Substitutions in a minibinder designed against a hemerythrin domain-containing protein

The starting design was a 91-residue minibinder set against a helical surface of a hemerythrin domain-containing protein from Treponema pectinovorum.

Target sequence: MNTDLYISKHRIVQEYLQTIDKLAKQGVKENAAEIALNINKMTGIIKMHLASEDKLLYPELLASKSENVKKITKQYMDEMGDLYKAYGNFAEEFRTPSKIEENSQKFVESFKAVEAALNTRIAREERELYPLAE

Starting binder sequence: MKKKRKFTFKLDLSNGDYDLDEIEEQVKDSEKALKVAFTALDILLIAYFKYFDGKLPEEGPVDVPDYPDAKVKYKYDKEKGELTLELEVEE

Predicted starting complex, target first:
């Protein structure tokens, strides 16, 4: 399987994360509308990315004859569920500019945690999981 | 005796709210159609988000390298933000 499309979506997510980080540093309350827009756009590409992994990547890896590959894949699938739930809670809590404005310090703390978790997952997928599909 | 199967999907790109479950339901009986559909969507959404900043061309083919015999094309209505994906597979 060619994983270039999955990596391309990872780069797009990382570009959104960087844009949101920059907007927050320039002024969370001043940029709340643009931050909310970028979160919504990023959520769309994350949703598509996870669907492609769930429908295409994981079934291919689970069909492997290697028990080690299957074990690793199941671990990544379980962890993805938890990550997506945490991301969903973040995206819903800060869905609108007014919710971001009302609790801007909590937004910064929550965004930093989400950003770290997503970047960690992206790095693990690219280093460990995706090579198993190549 | 190959069969031709045709599928049409519509996605609203304006707010990022996609009904991927409906797409999967339509193609669930064909592993080939499912793979072609989701690969084509990946290609189109990458182009939409990375290269065109929401200004996808109004129409065009989609080349899905692993399925060169699949006929895939799209239409994009920028006024509505609506993507229409059309695919035909033989199985």
């Amino acid at each position: 399987m060619n994983t270039d499309l999955y990596i391309s979506k990872h780069r797009i997510v990382q570009e959104y994360l960087q844009t949101i980080d920059k907007l927050a540093k320039q002024g969370v309350k001043e940029n709340a509308a643009e931050i909310a827009l970028n979160i919504n756009k990023m959520t769309g590409i994350i949703k598509m990315h996870l669907a492609s992994e769930d429908k295409l990547l994981y079934p291919e890896l689970l069909a492997s004859k290697s028990e080690n590959v299957k074990k690793i894949t199941k671990q990544y699938m379980d962890e993805m569920g938890d990550l997506y739930k945490a991301y969903g809670n973040f995206a819903e809590e800060f869905r609108t500019p007014s919710k971001i404005e009302e609790n801007s310090q909590k937004f910064v703390e929550s965004f930093k945690a989400v950003e770290a978790a997503l970047n960690t997952r992206i790095a693990r997928e690219e280093r460990e999981l995706y090579p198993l599909a190549e | 005796m190959k069969k031709k199967r045709k599928f049409t999907f519509k996605l609203d790109l304006s707010n990022g709210d996609y009904d991927l479950d409906e797409i999967e339901e339509q193609v669930k009986d064909s592993e080939k159609a499912l793979k072609v559909a989701f690969t084509a969507l990946d290609i189109l959404l990458i182009a939409y988000f990375k290269y065109f900043d929401g200004k996808l061309p109004e129409e065009g083919p989609v080349d899905v390298p692993d399925y060169p015999d699949a006929k895939v094309k799209y239409k994009y209505d920028k006024e509505k933000g609506e993507l229409t994906l059309e695919l035909e597979v033989e199985e």

The binder's second helix supplied most of the interface. Its F38, L41 and L45 gathered around target M48, I46 lay against target L5, S8, K9 and I12, and F49 reached target I12, Y16, K41 and I45. Binder D42 formed a salt bridge with target K9 and a hydrogen bond with S52. The first helix and the loop before it added salt bridges from binder E24 to target K55 and from binder D17 to target K47.

All structures and outcomes here were computed, and none was measured in an assay. Each round was built on, and compared with, the best design so far, called the template.

Round 1. The substitutions were D to T at position 42 and K to E at position 50, and the variant's predicted affinity was far lower than the template's. T42 still hydrogen-bonded to target K9 and packed against K9 and L5, but the salt bridge and the bond to target S52 were gone. E50 only grazed target S8 and I12, whereas K50 had rested on I12. Losing the charge pair was a plausible cause, although the substitutions were not tested separately. Neither was kept.

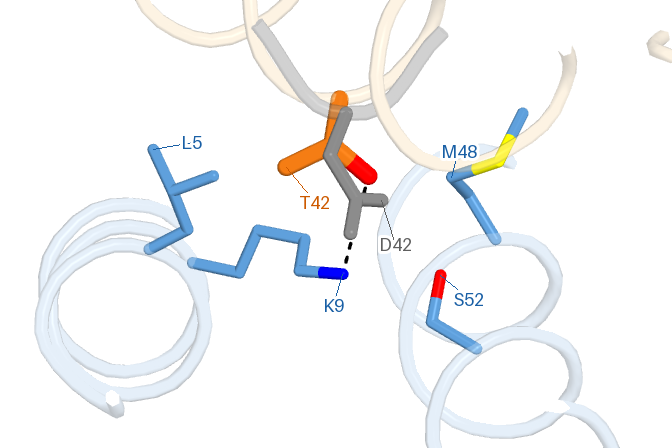
D to T at position 42 is shown with target L5, K9, M48 and S52; in all close-ups the old side chain is gray, the new one orange and the target's residues blue. The close-ups each come from a single predicted structure, whose polar contacts are dashed; some don't hold up in repeat predictions, and the text doesn't count them.

Round 2. With E to A at position 24 and K to S at position 50, the variant, modelled in complex with the target, was a stronger binder. A24 stayed against target K55 without the salt bridge, S50 made little contact with target I12, and binder L34 left K55. Elsewhere, the backbone of binder G16 gained a hydrogen bond to target K47, binder Y18 gained one to the backbone of target G44, and binder L20 reached target A51. The shorter side chains may have let the loop and first helix settle more favorably. This variant became the template.

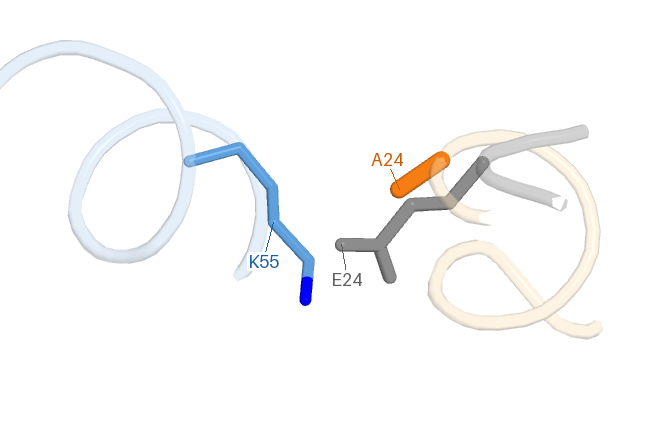
E to A at position 24 is shown with target K55.

Round 3. Were the binder to take on K to R at position 35, the predicted result would be essentially no change in binding. R35 packed against target L56, as the lysine had, and added a salt bridge to target E60. Charge pairs at the edge of an interface compete with water, which may be why this one brought no evident benefit. The template retained K35.

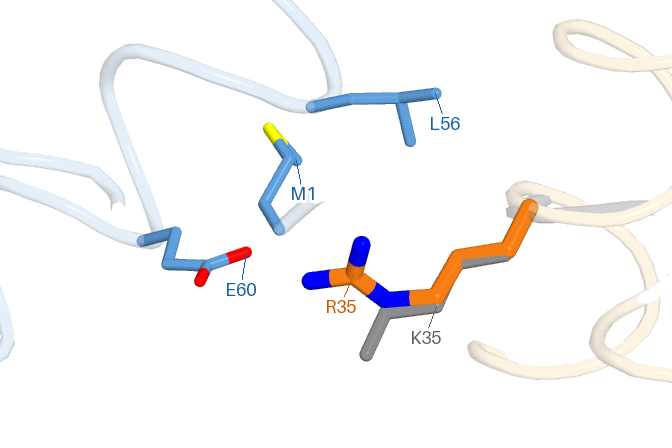
K to R at position 35 is shown with target M1, L56 and E60.

Round 4. For this binder, F to M at position 49 was predicted to hinder binding. The phenyl ring had covered target I12, Y16, K41, G44 and I45, whereas methionine held only the isoleucines. The loop hydrogen bonds gained in round 2 disappeared, as did the template's salt bridge from binder D21 to target K55, although binder L34 and L45 picked up contacts. A slim, flexible chain probably filled this broad patch less well than a ring, and F49 stayed.

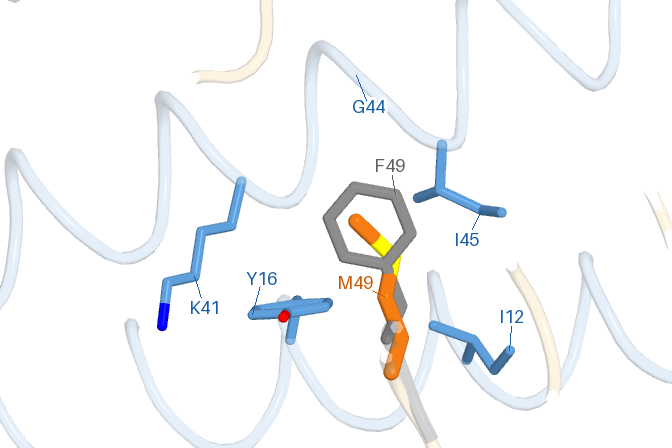
F to M at position 49 is shown with target I12, Y16, K41, G44 and I45.

Round 5. With L to W at position 20 and F to W at position 49, the target was engaged far worse in the model than by the template. W20 added target K47 to the leucine's contacts with M48 and A51, but W49 kept only target G44 and I45. Binder Y18 came away from target G44, and binder G16 lost its bond to target K47. Either bulky indole could have disturbed the fit, and both were discarded.

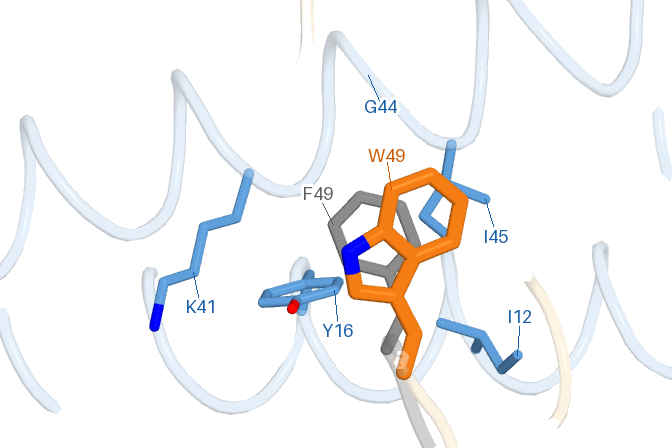
F to W at position 49 is shown with target I12, Y16, K41, G44 and I45.

Round 6. After F to L at position 38, the computed affinity fell far below the template's. F38, on the second helix, had spanned target M48, A51, K55 and L56, and leucine no longer reached A51. The bond from binder G16 to target K47 and the packing of binder D42 on target L5 were also lost. Hydrophobic character alone seemed insufficient here without the breadth of the ring, and F38 was retained.

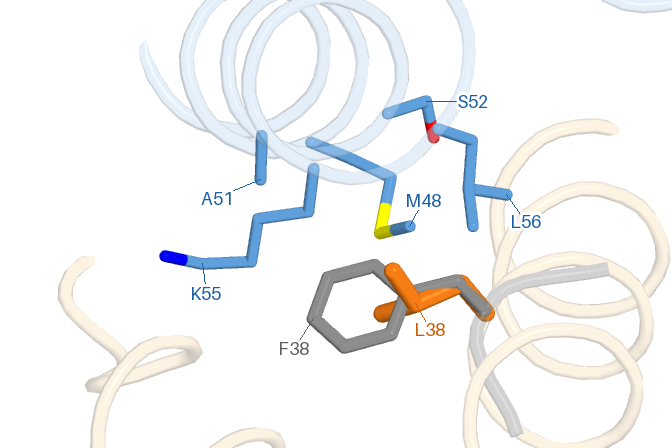
F to L at position 38 is shown with target M48, A51, S52, K55 and L56.

Round 7. The variant carrying F to Y at position 49 was modelled as a stronger binder than the template. Y49 gave up target I12, kept Y16, K41, G44 and I45, and gained a hydrogen bond from its own backbone to target Y16. Because that bond did not involve the added hydroxyl, the contacts explained the gain only in part. Tyrosine may have preserved the fit of the ring while seating it a little differently beside these partly polar neighbors. The variant became the template.

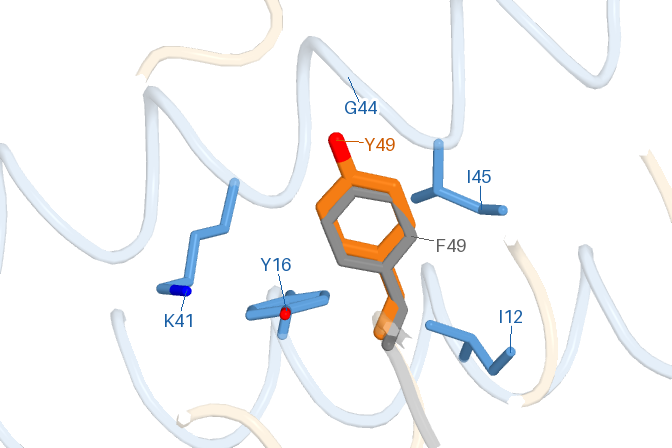
F to Y at position 49 is shown with target I12, Y16, K41, G44 and I45.

Round 8. Introducing A to V at position 24 and T to K at position 39 led to a predicted loss of binding. V24 still lay against target K55, and K39, like the threonine, merely brushed target L5 and L56. Binder Y18 gained contacts with target K47 and M48, but binder L20 left M48 and A51, and the salt bridge from binder D21 to target K55 broke. The branched valine may have displaced the first helix, though a role for K39 could not be excluded. Neither was carried forward.

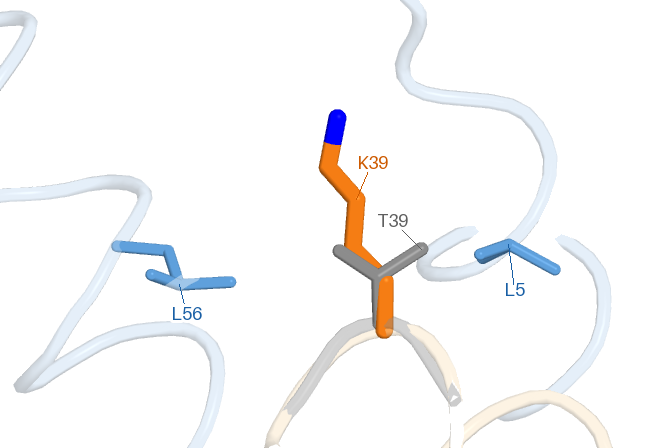
T to K at position 39 is shown with target L5 and L56.

Round 9. Together, A to F at position 24 and Y to E at position 49 were computed to hinder binding. F24 found no partner beyond target K55. E49 hydrogen-bonded to target Y16 and packed against I12, Y16 and I45, but lost K41 and G44. Binder L20 shifted from target A51 to K47, and the hydrogen bonds from binder G16 and Y18 were lost. Both added bulk at position 24 and a charge among target isoleucines were plausible causes, and the template was unchanged.

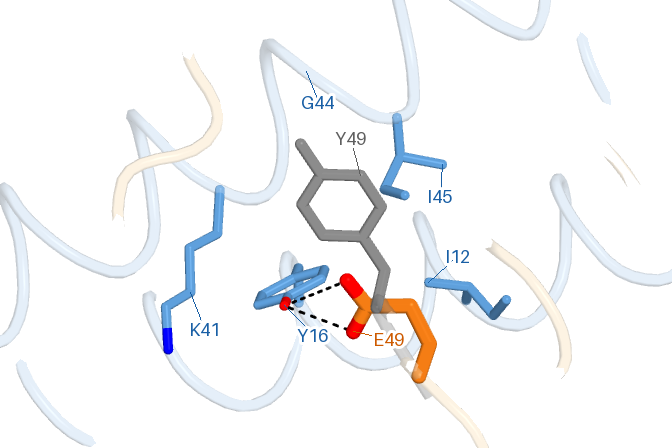
Y to E at position 49 is shown with target I12, Y16, K41, G44 and I45.

Round 10. With F to A at position 38 in place, predicted engagement of the target was far poorer than the template's. Alanine touched only target L56, leaving M48, A51 and K55 without the ring's cover. Like round 6, this suggested that position 38 needed a large, flat side chain, and F38 again stayed.

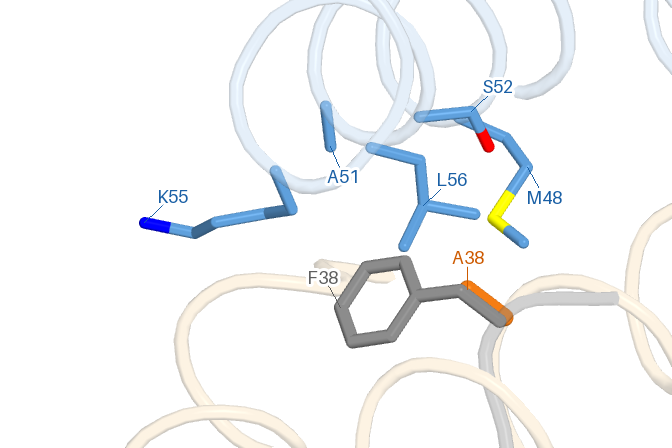
F to A at position 38 is shown with target M48, A51, S52, K55 and L56.

Round 11. The substitution S to K at position 50 left the predicted affinity about the same as the template's. Restoring the original lysine restored packing on target I12, to little apparent effect. This pointed to A24 as the likelier source of the gain in round 2, with the caveat that position 49 had changed since then. S50 remained.

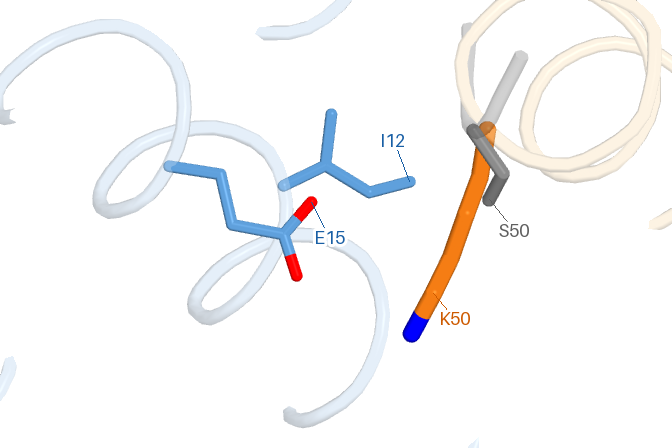
S to K at position 50 is shown with target I12 and E15.

Round 12. The variant with F to M at position 38 and D to V at position 42 was, as modelled, a far weaker binder. M38 kept target A51, K55 and L56 but lost M48. V42 packed against target L5, K9 and M48, yet could form neither the salt bridge to K9 nor the hydrogen bond to S52, and binder I46 slipped off target S8. The result agreed with earlier losses involving both positions without apportioning the cost between them. Both substitutions were dropped.

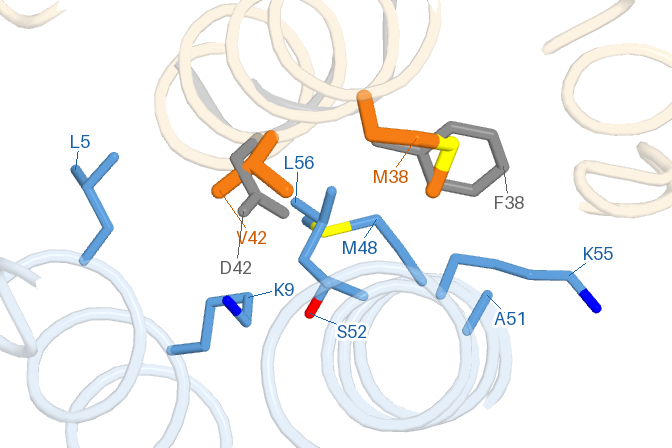
F to M at position 38 and D to V at position 42 are shown with target L5, K9, M48, A51, S52, K55 and L56.

Round 13. Were the binder to adopt I to Q at position 46 and Y to D at position 48, a large loss of binding would be expected. Q46 hydrogen-bonded to target S8 and kept I12, but relinquished L5 and K9. Y48 had only skimmed target K41, and D48 made no lasting contact. Binder D42 gained target M48, while binder Y49 lost its bond to target Y16 and its packing on K41, and binder G16 lost its bond to target K47. A polar amide probably suited this largely nonpolar patch poorly, although D48 might also have unsettled the binder's helix. Neither was kept.

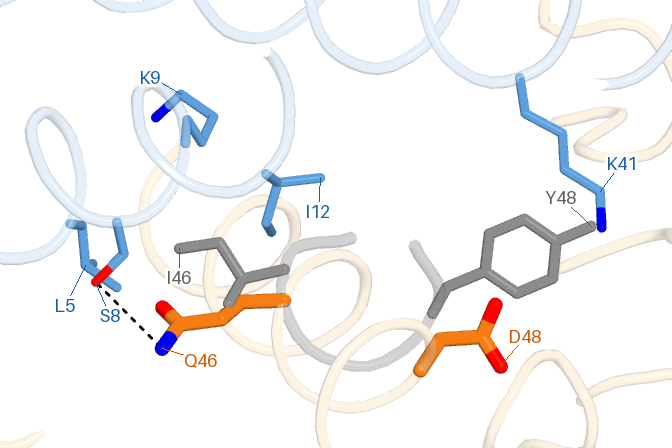
I to Q at position 46 and Y to D at position 48 are shown with target L5, S8, K9, I12 and K41.

Round 14. In the prediction, L to I at position 45 greatly hindered binding. Both isomers packed against target M48, so the direct contact did not explain the result. Nearby, binder I46 lost target S8 and binder Y49 stopped packing on target Y16, while binder S50 moved onto target I12. Isoleucine branches next to the backbone and may have altered how the second helix sat. L45 was retained.

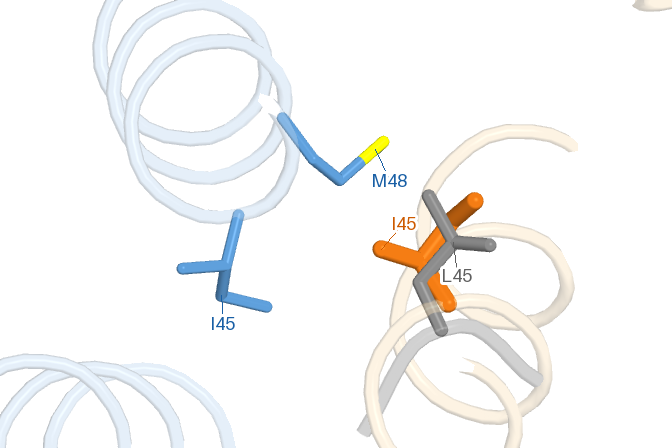
L to I at position 45 is shown with target I45 and M48.

Round 15. With L to G at position 41 and D to F at position 53, the target was predicted to be engaged far worse than by the template. L41 had packed against target M48, and D53, in a loop, had been at the fringe of target K41. The variant could not be placed reliably on the target, so its contacts could not be read. Glycine removes a side chain and tends to destabilize helices, making it the likelier cause, but it was not tested alone. The template stood.

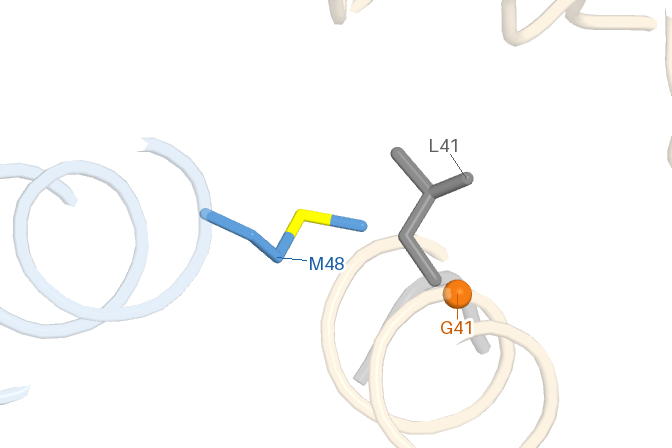
L to G at position 41 is shown with target M48.

Round 16. The computed affinity after K to Y at position 35 was about the same as the template's. Tyrosine rested on target L56 just as lysine and arginine had, suggesting that this edge contact tolerated long side chains whether charged or aromatic. K35 was kept.

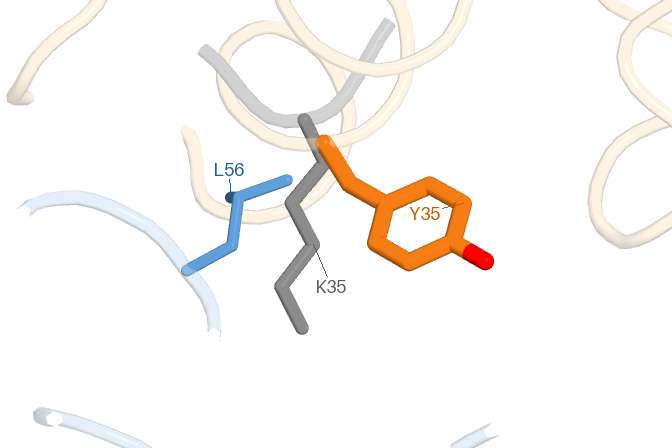
K to Y at position 35 is shown with target L56.

The best design overall was that of round 7, carrying E to A at position 24, F to Y at position 49 and K to S at position 50. Its interface was modelled with confidence, and it was predicted to bind better than the starting design.

Final binder sequence: MKKKRKFTFKLDLSNGDYDLDEIAEQVKDSEKALKVAFTALDILLIAYYSYFDGKLPEEGPVDVPDYPDAKVKYKYDKEKGELTLELEVEE

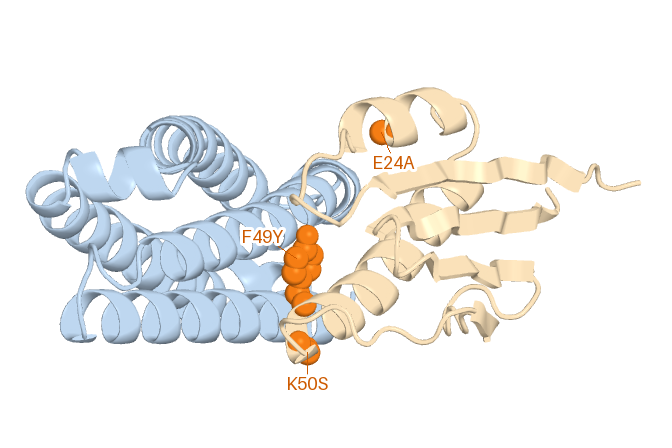
The final complex is shown with the target pale blue, the binder pale orange and the side chains that differ from the start as orange spheres.

For this target, the predictions favored a closely fitted second helix on the binder. The clearest preferences were phenylalanine at position 38, over target M48, A51, K55 and L56; leucine at position 45, against target M48; and tyrosine, ahead of phenylalanine, at position 49, beside target Y16, K41, G44 and I45. Paired substitutions gave less certain support for leucines at positions 20 and 41 near target M48, aspartate at position 42 facing target K9 and S52, and isoleucine at position 46 against target L5, S8, K9 and I12. They also favored a small residue at position 24, with binder G16 and Y18 hydrogen-bonded to target K47 and G44. Positions 35 and 50 showed some tolerance, and an extra salt bridge or contact there brought no evident gain. The predictions argued against shrinking the side chain at position 38, branching near the backbone at 45 and losing the ring at 49, and more tentatively against tryptophans at 20 and 49, glycine at 41, an uncharged residue at 42 or a polar one at 46.